# Reading a nanobody interface, mutation by mutation

The target is a DUF3293 domain-containing protein from Pseudoxanthomonas.

Target sequence: MAQNSIPSGAPSTQALLEAYLAAVYRVELDDGTTLPLHVGQPAPAALERAMPATAWTLVTAWNPQSVPRSGAANDAADAMLRAELDALGLAKLRAGGGSDDGDWEERGWLVAGLDAAAADALARRYGQAGILHWAQGQPVRLRMYRPRPGGDATPHVDWPLL

Starting nanobody, numbered sequentially along the chain: EVQLVESGGGVVQPGRSLRLSCAASGFSLSDFRMHWVRQAPGKGLEWIGNIGVTGSTNYNPSLKSLVTISRDDSTNTLYLQMNSLRAEDTAIYYCAREDGLSFEPDDLSALGYWGKGTLVTVSS

Modelled complex:
Amino acid sequence: MAQNSIPSGAPSTQALLEAYLAAVYRVELDDGTTLPLHVGQPAPAALERAMPATAWTLVTAWNPQSVPRSGAANDAADAMLRAELDALGLAKLRAGGGSDDGDWEERGWLVAGLDAAAADALARRYGQAGILHWAQGQPVRLRMYRPRPGGDATPHVDWPLL
Amino acid sequence: EVQLVESGGGVVQPGRSLRLSCAASGFSLSDFRMHWVRQAPGKGLEWIGNIGVTGSTNYNPSLKSLVTISRDDSTNTLYLQMNSLRAEDTAIYYCAREDGLSFEPDDLSALGYWGKGTLVTVSS
Repeated sequence: MAQNSIPSGAPSTQALLEAYLAAVYRVELDDGTTLPLHVGQPAPAALERAMPATAWTLVTAWNPQSVPRSGAANDAADAMLRAELDALGLAKLRAGGGSDDGDWEERGWLVAGLDAAAADALARRYGQAGILHWAQGQPVRLRMYRPRPGGDATPHVDWPLL
Repeated sequence: EVQLVESGGGVVQPGRSLRLSCAASGFSLSDFRMHWVRQAPGKGLEWIGNIGVTGSTNYNPSLKSLVTISRDDSTNTLYLQMNSLRAEDTAIYYCAREDGLSFEPDDLSALGYWGKGTLVTVSS
């Protein structure tokens, strides 16, 4: 399918923030149902029951820095990410995220048990501009790997240093 | 390159069983929700079922007693077992890979890569 989703060129931090906050993130449970995640909202209780953990991370290997690349390159990077998670012995579920109208979609994994530092390291190895990461009892949070714009105070967003 | 190649179609008598295969290359089947879809002559696309990343299956309720979807990760092959075939099961059968994670199991718009299809004709 020809691409009609992500604008050409490197998106600004503000554009990425807006897109990531508005996105509908999706996780496939073991029974084949798909549940949504939204930044700033609690994760569905069914998801946390199906994948008990102290923290969860939604990460992709697709389109580093939100710069589109070939489906083959994205599939290869996704397979590398999957293999790395398997080697760590971490529980994972197929996940993805994108705009509500489907103009923009990326595939990834929901992973149990990474602390924030480990999640940041993983995201940076795959060149990602952002991930989701939240602790038990907290709403879903966005972590951005870009310089924080002008003291941005958007709730539920973390700006880890470099 | 992503490719899906269906096989196992042909002419079969009513009441018999048939197993279709879908050989995948360029990706691992177990990383994606995979679907079977069919199109009878002069009709629209009809969703048959899927198999999720964890191996869980969902089926079109009208077909669920007649079909089984499975996969063999070691050969990267998806299967559709069909039983008690009827003339109305005459169709081109496609396997397809879901690129988006749709909230609806039968949302065909989420299917980004399709095979060429294999023809099954149920005829005496």

Every structure and outcome here comes from prediction, and no affinity has been measured.

## CDR1 and CDR3 against the target's strands

Binder Arg33 forms a salt bridge with target Glu28 and hydrogen bonds to target Thr34 and the Gly32 backbone. Can we mutate Arg33 to Leu without worrying about binding?

No, predicted binding drops sharply, and the nanobody cannot be placed reliably. The likely reason is that leucine offers neither the charge nor the hydrogen bond donors. The starting design remains our template, the best so far.

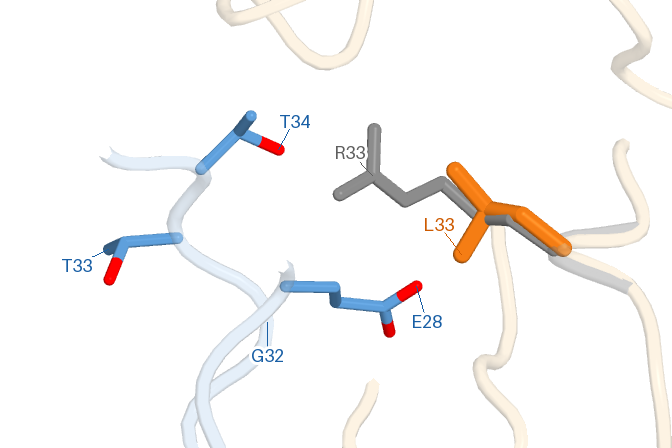
Arg33 to Leu, overlaid on the template's pose, with the old side chain gray, the new one orange, and target Glu28, Gly32 and Thr34 blue. Dashes in these pictures mark polar contacts in a single prediction; only those that persist from model to model count as bonds in the text.

Binder Phe103 rests against target Val24, Arg26, Thr34, Leu35 and Pro36. Would Phe103 to Tyr hurt binding?

Yes, it is predicted to hurt badly, leaving no convincing bound arrangement. Tyrosine adds only a hydroxyl, so this largely nonpolar patch may lack the room or a polar partner for it.

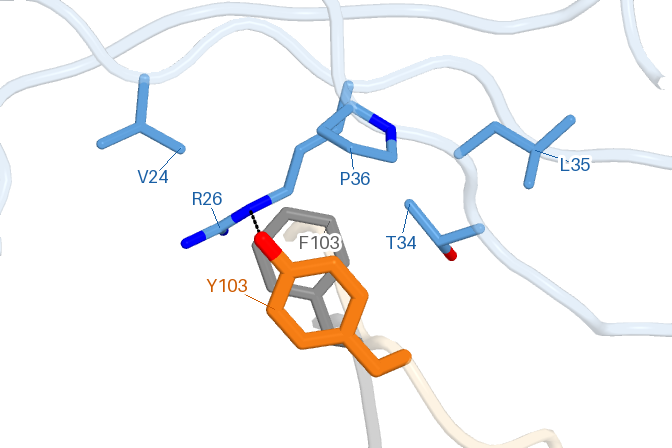
Phe103 to Tyr beside target Val24, Arg26, Thr34, Leu35 and Pro36.

Binder Arg97 pairs with target Asp75, while binder Leu101 lies against target Arg26, Arg94 and Ala95. Should we expect a boost from Arg97 to His together with Leu101 to Gln?

No, expect a steep decline, with the docking left uncertain. Histidine is mostly uncharged and glutamine is polar, so a salt bridge and nonpolar packing may both suffer. We cannot divide the blame.

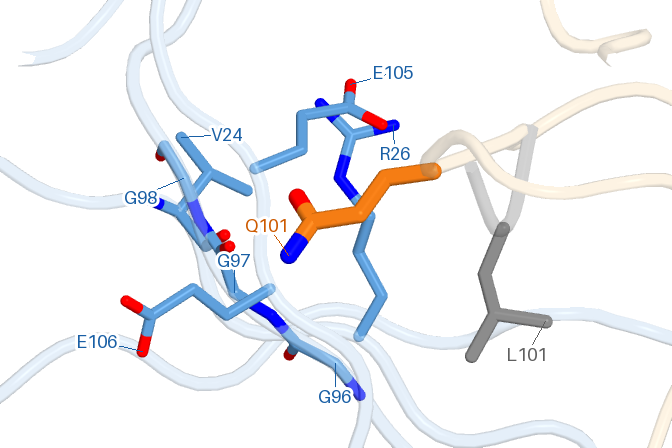
Leu101 to Gln, overlaid on the template's pose, near target Val24, Arg26 and Glu105.

## CDR2 and the acidic loop

Binder Val53 touches target Arg94 and Trp109 and makes a backbone hydrogen bond to target Glu28. Does Val53 to Asn weaken or strengthen the association?

It strengthens it in the prediction, and this variant becomes the template. Asn53 hydrogen bonds to Glu28, perhaps outweighing the lost valine packing. Binder Asp31 also loses some contacts, including an unfavorable approach to target Asp78, so the cause may not be local.

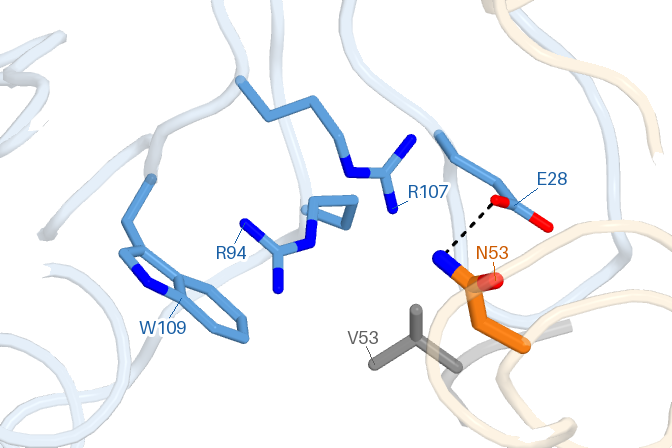
Val53 to Asn among target Glu28, Arg94, Arg107 and Trp109.

Binder Asn58 has no lasting contact with the target. Does the Asn58 to Gln variant retain less affinity than the template?

No, predicted affinity is about the same. The longer side chain only grazes target Gly32, probably too lightly to matter, and we keep Asn58.

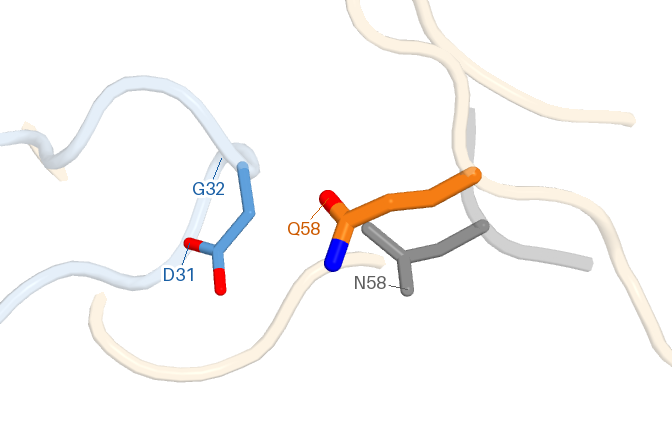
Asn58 to Gln near target Asp31 and Gly32.

Binder Thr54 and Ser56 sit against target Asp30 and Asp31 respectively, each hydrogen bonding to its partner's backbone. Can we safely combine Thr54 to Lys with Ser56 to Ala?

Yes, binding is expected to improve, and both mutations enter the template. Lys54 forms a salt bridge with Asp30, Ala56 still touches target Asp31, and the binder's own Asp31 regains its earlier contacts. A positive charge plausibly suits this acidic loop, but neither mutation is tested alone.

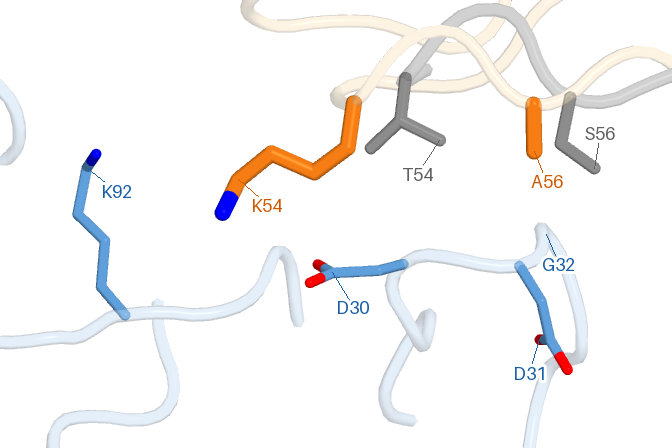
Thr54 to Lys and Ser56 to Ala with target Asp30, Asp31, Gly32 and Lys92.

## Charge and packing along the strands

Binder Asp99 makes a backbone hydrogen bond to target Arg107. Would Asp99 to Tyr hurt how the nanobody sticks?

Yes, it is predicted to hurt. Tyr99 keeps that bond and adds contact with target Glu105, but this apparently does not make up for removing a negative charge near the arginine.

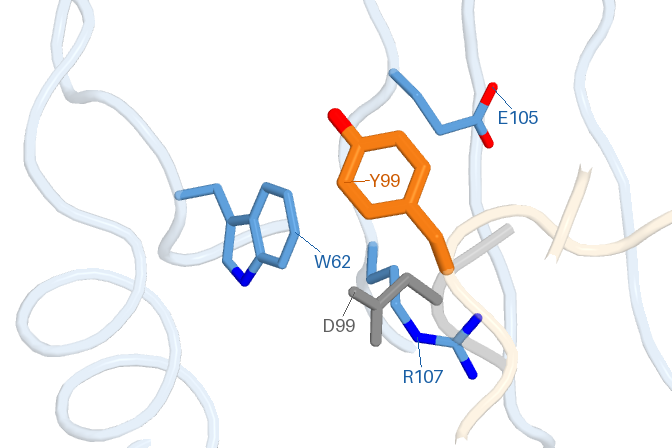
Asp99 to Tyr near target Trp62, Glu105 and Arg107.

Return to binder Arg33, with its links to target Glu28, Gly32 and Thr34. Should we expect Arg33 to Glu to boost binding?

No, the prediction is a large decline, with no dependable placement on the target. Reversing the charge probably turns attraction to Glu28 into repulsion.

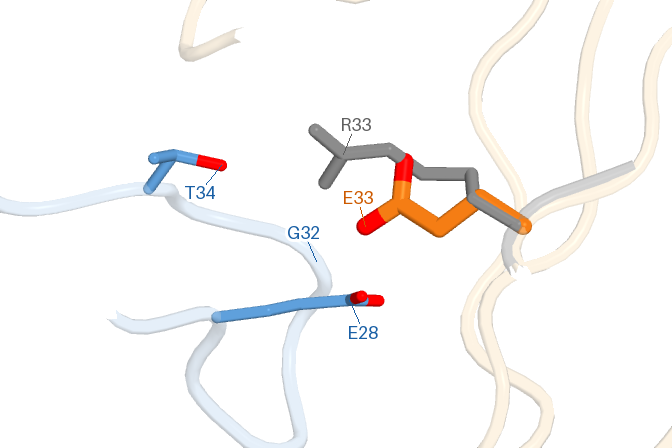
Arg33 to Glu, overlaid on the template's pose, facing target Glu28, Gly32 and Thr34.

Binder Leu101 nestles among target Arg26, Arg94 and Ala95, with a backbone hydrogen bond to Arg26. Does Leu101 to Tyr weaken or strengthen the association?

It greatly weakens the modelled association, and no clear binding position emerges. A rigid ring with a polar tip may not fit where the smaller, branched leucine does.

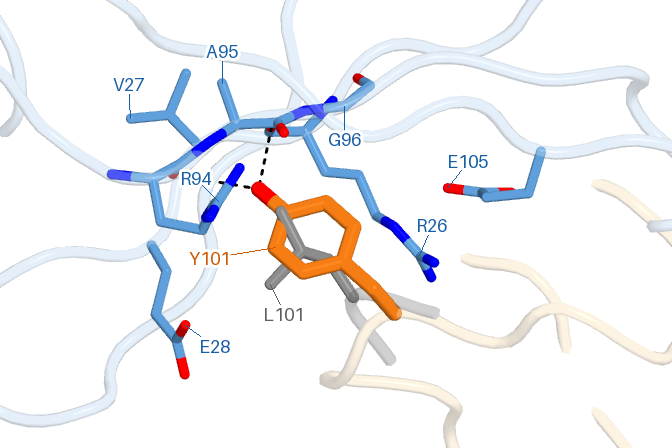
Leu101 to Tyr among target Arg26, Glu28, Arg94 and Ala95.

## From the helix at target Arg82 across to the strands

Binder Ser28, in CDR1, only brushes target Arg82. Does the Ser28 to Thr variant hold less affinity than the template?

No, it is predicted to hold more, and it becomes the template. Thr28 touches Arg82 just as lightly, so the contacts do not explain the gain.

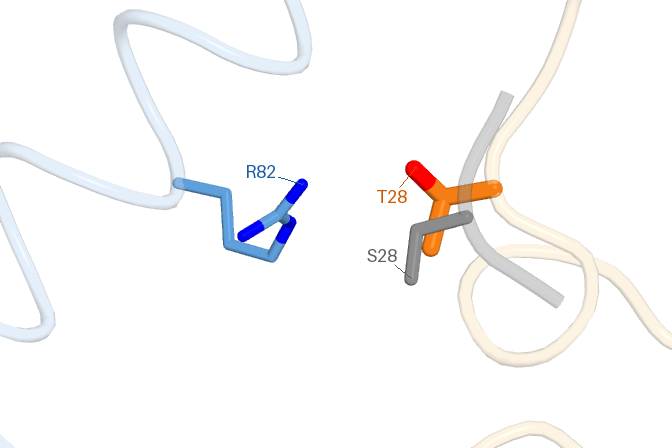
Ser28 to Thr beside target Arg82.

Binder Phe103 still covers target Val24, Arg26, Thr34, Leu35 and Pro36. Can we mutate Phe103 to Trp without losing binding?

No, predicted binding drops. Tryptophan reaches the same residues, but binder Arg33 loses its packing against target Glu28 and its bond to target Gly32. The larger ring seems to fit at the arginine's expense.

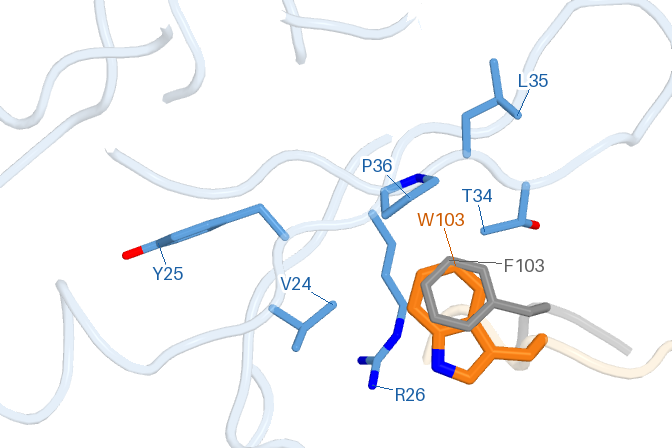
Phe103 to Trp against target Val24, Arg26, Thr34, Leu35 and Pro36.

Binder Asp31 lies near the like-charged target Asp78, but forms a salt bridge with target Arg82, touches target Trp109 and makes a backbone hydrogen bond to target Arg94. Would Asp31 to Pro hurt?

Yes, the computed loss is large. Proline merely leans on Arg94, and other contacts go too, including the salt bridge from binder Arg97 to target Asp75. Losing the charge and constraining the backbone could both contribute.

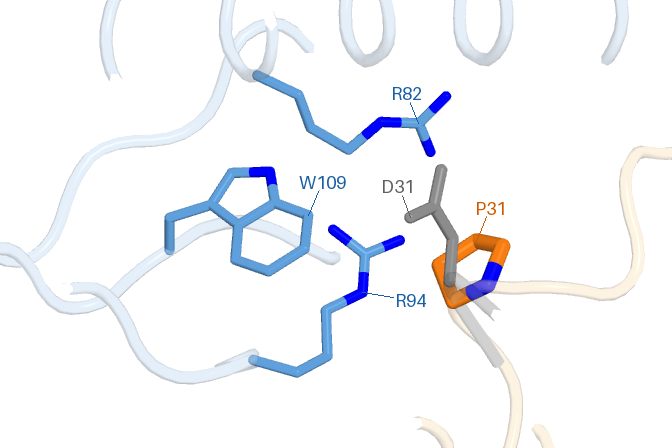
Asp31 to Pro with target Arg82, Arg94 and Trp109.

Binder Thr28 skims target Arg82, while binder Arg33 engages target Glu28, Gly32 and Thr34. Should we expect Thr28 to Val plus Arg33 to Ala to help?

No, expect a severe decline. Val28 still skims Arg82, but Ala33 makes no stable contact, and binder Asn53 and Ser102 lose backbone hydrogen bonds. The other Arg33 variants make the missing arginine the likelier cause, though this pair cannot isolate it.

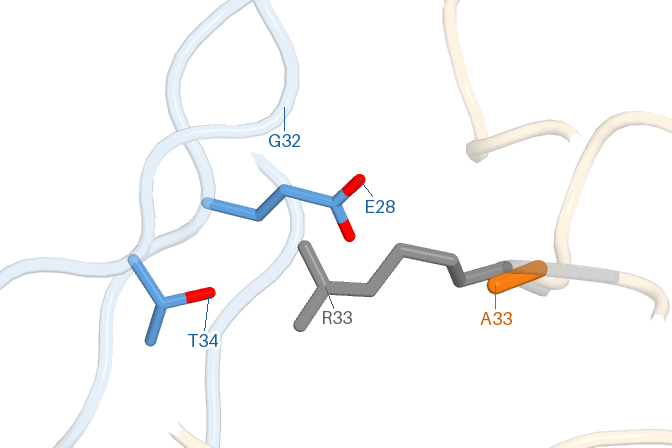
Arg33 to Ala opposite target Glu28, Gly32 and Thr34.

## Around target Thr34, Glu28 and Arg107

Binder Ser102 makes a backbone hydrogen bond to target Thr34. Does Ser102 to Gln loosen or tighten the association?

It is predicted to loosen it greatly. Gln102 instead lies against target Arg26 and hydrogen bonds to it. Although neighboring residues gain contacts, binder Arg33, Asn53 and Glu98 lose hydrogen bonds, suggesting that the longer side chain shifts how the loops sit.

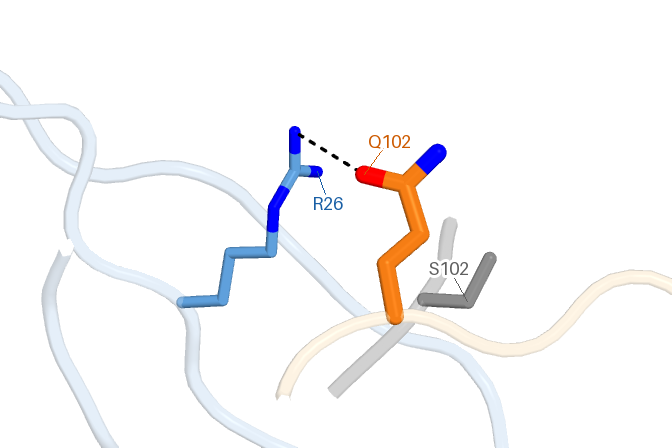
Ser102 to Gln beside target Arg26.

In the current template, binder Asn53 touches target Arg94 and bonds to target Glu28 through its backbone. Does the Asn53 to Val variant retain less affinity?

No, its predicted affinity is higher, and it becomes the template. Valine keeps those contacts and adds packing against Glu28. Binder Lys54 gives up its salt bridge with target Asp30 and gains contact with target Leu93. Why would the opposite mutation have helped earlier? Binder positions 28, 54 and 56 have since changed, so the preference here probably depends on the surrounding residues.

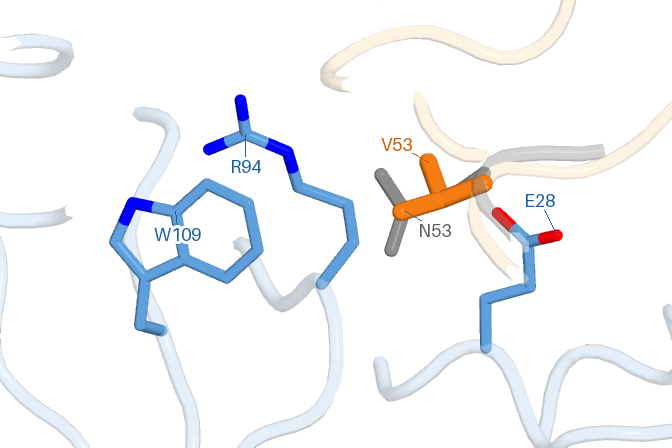
Asn53 to Val among target Glu28, Arg94 and Trp109.

Binder Glu98 hardly reaches target Arg107. Can we mutate Glu98 to Met without concern?

No, predicted binding falls sharply. Met98 makes a backbone hydrogen bond to Arg107, but binder Arg33 loses its bonds to target Gly32 and Thr34, and binder Asp31 leaves target Trp109. The glutamate may help hold CDR1 in position.

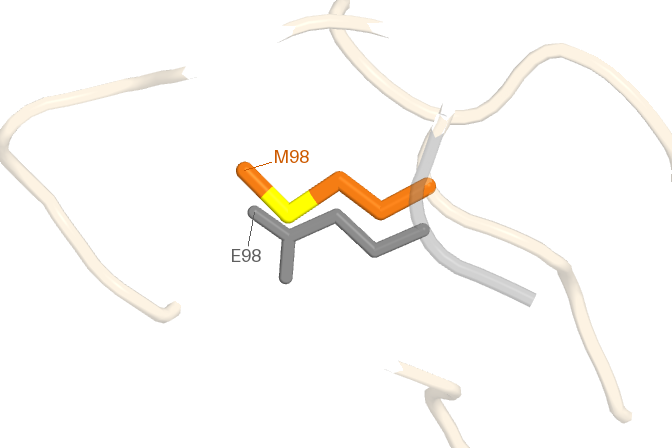
Glu98 to Met, with no target residue near enough to draw.

## What this target wants from a binder

The best design carries Ser28 to Thr, Thr54 to Lys and Ser56 to Ala, with valine again at position 53. It is predicted to bind far better than the start, with a confidently modelled interface.

Final sequence: EVQLVESGGGVVQPGRSLRLSCAASGFTLSDFRMHWVRQAPGKGLEWIGNIGVKGATNYNPSLKSLVTISRDDSTNTLYLQMNSLRAEDTAIYYCAREDGLSFEPDDLSALGYWGKGTLVTVSS

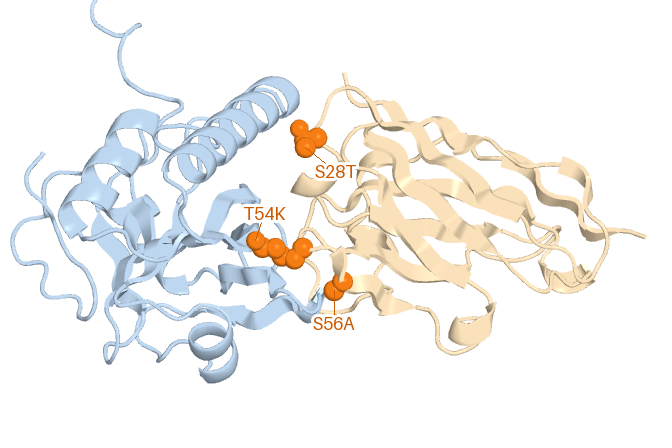
The final complex, with the target pale blue, the binder pale orange and side chains that differ from the start as orange spheres.

The predictions favor charges matched to their local partners. In the final model, binder Arg33, Asp31, Arg97 and Asp99 pair with target Glu28, Arg82, Asp75 and Arg107 respectively. The evidence is strongest for Arg33 and weakest for Arg97, which is never changed alone. Against the target's strands, they favor nonpolar side chains of a particular size, leucine at binder position 101 and phenylalanine at 103, with a small serine between them.

By the acidic loop, the predictions prefer binder Lys54 and Ala56 as a pair, and Val53 in that setting. They also prefer binder Thr28, which hydrogen bonds to target Arg82 in the final model.

They argue against removing the paired charges, placing proline at binder position 31, enlarging positions 101 to 103, or assuming that a residue such as Glu98 is free to change because it makes so little contact.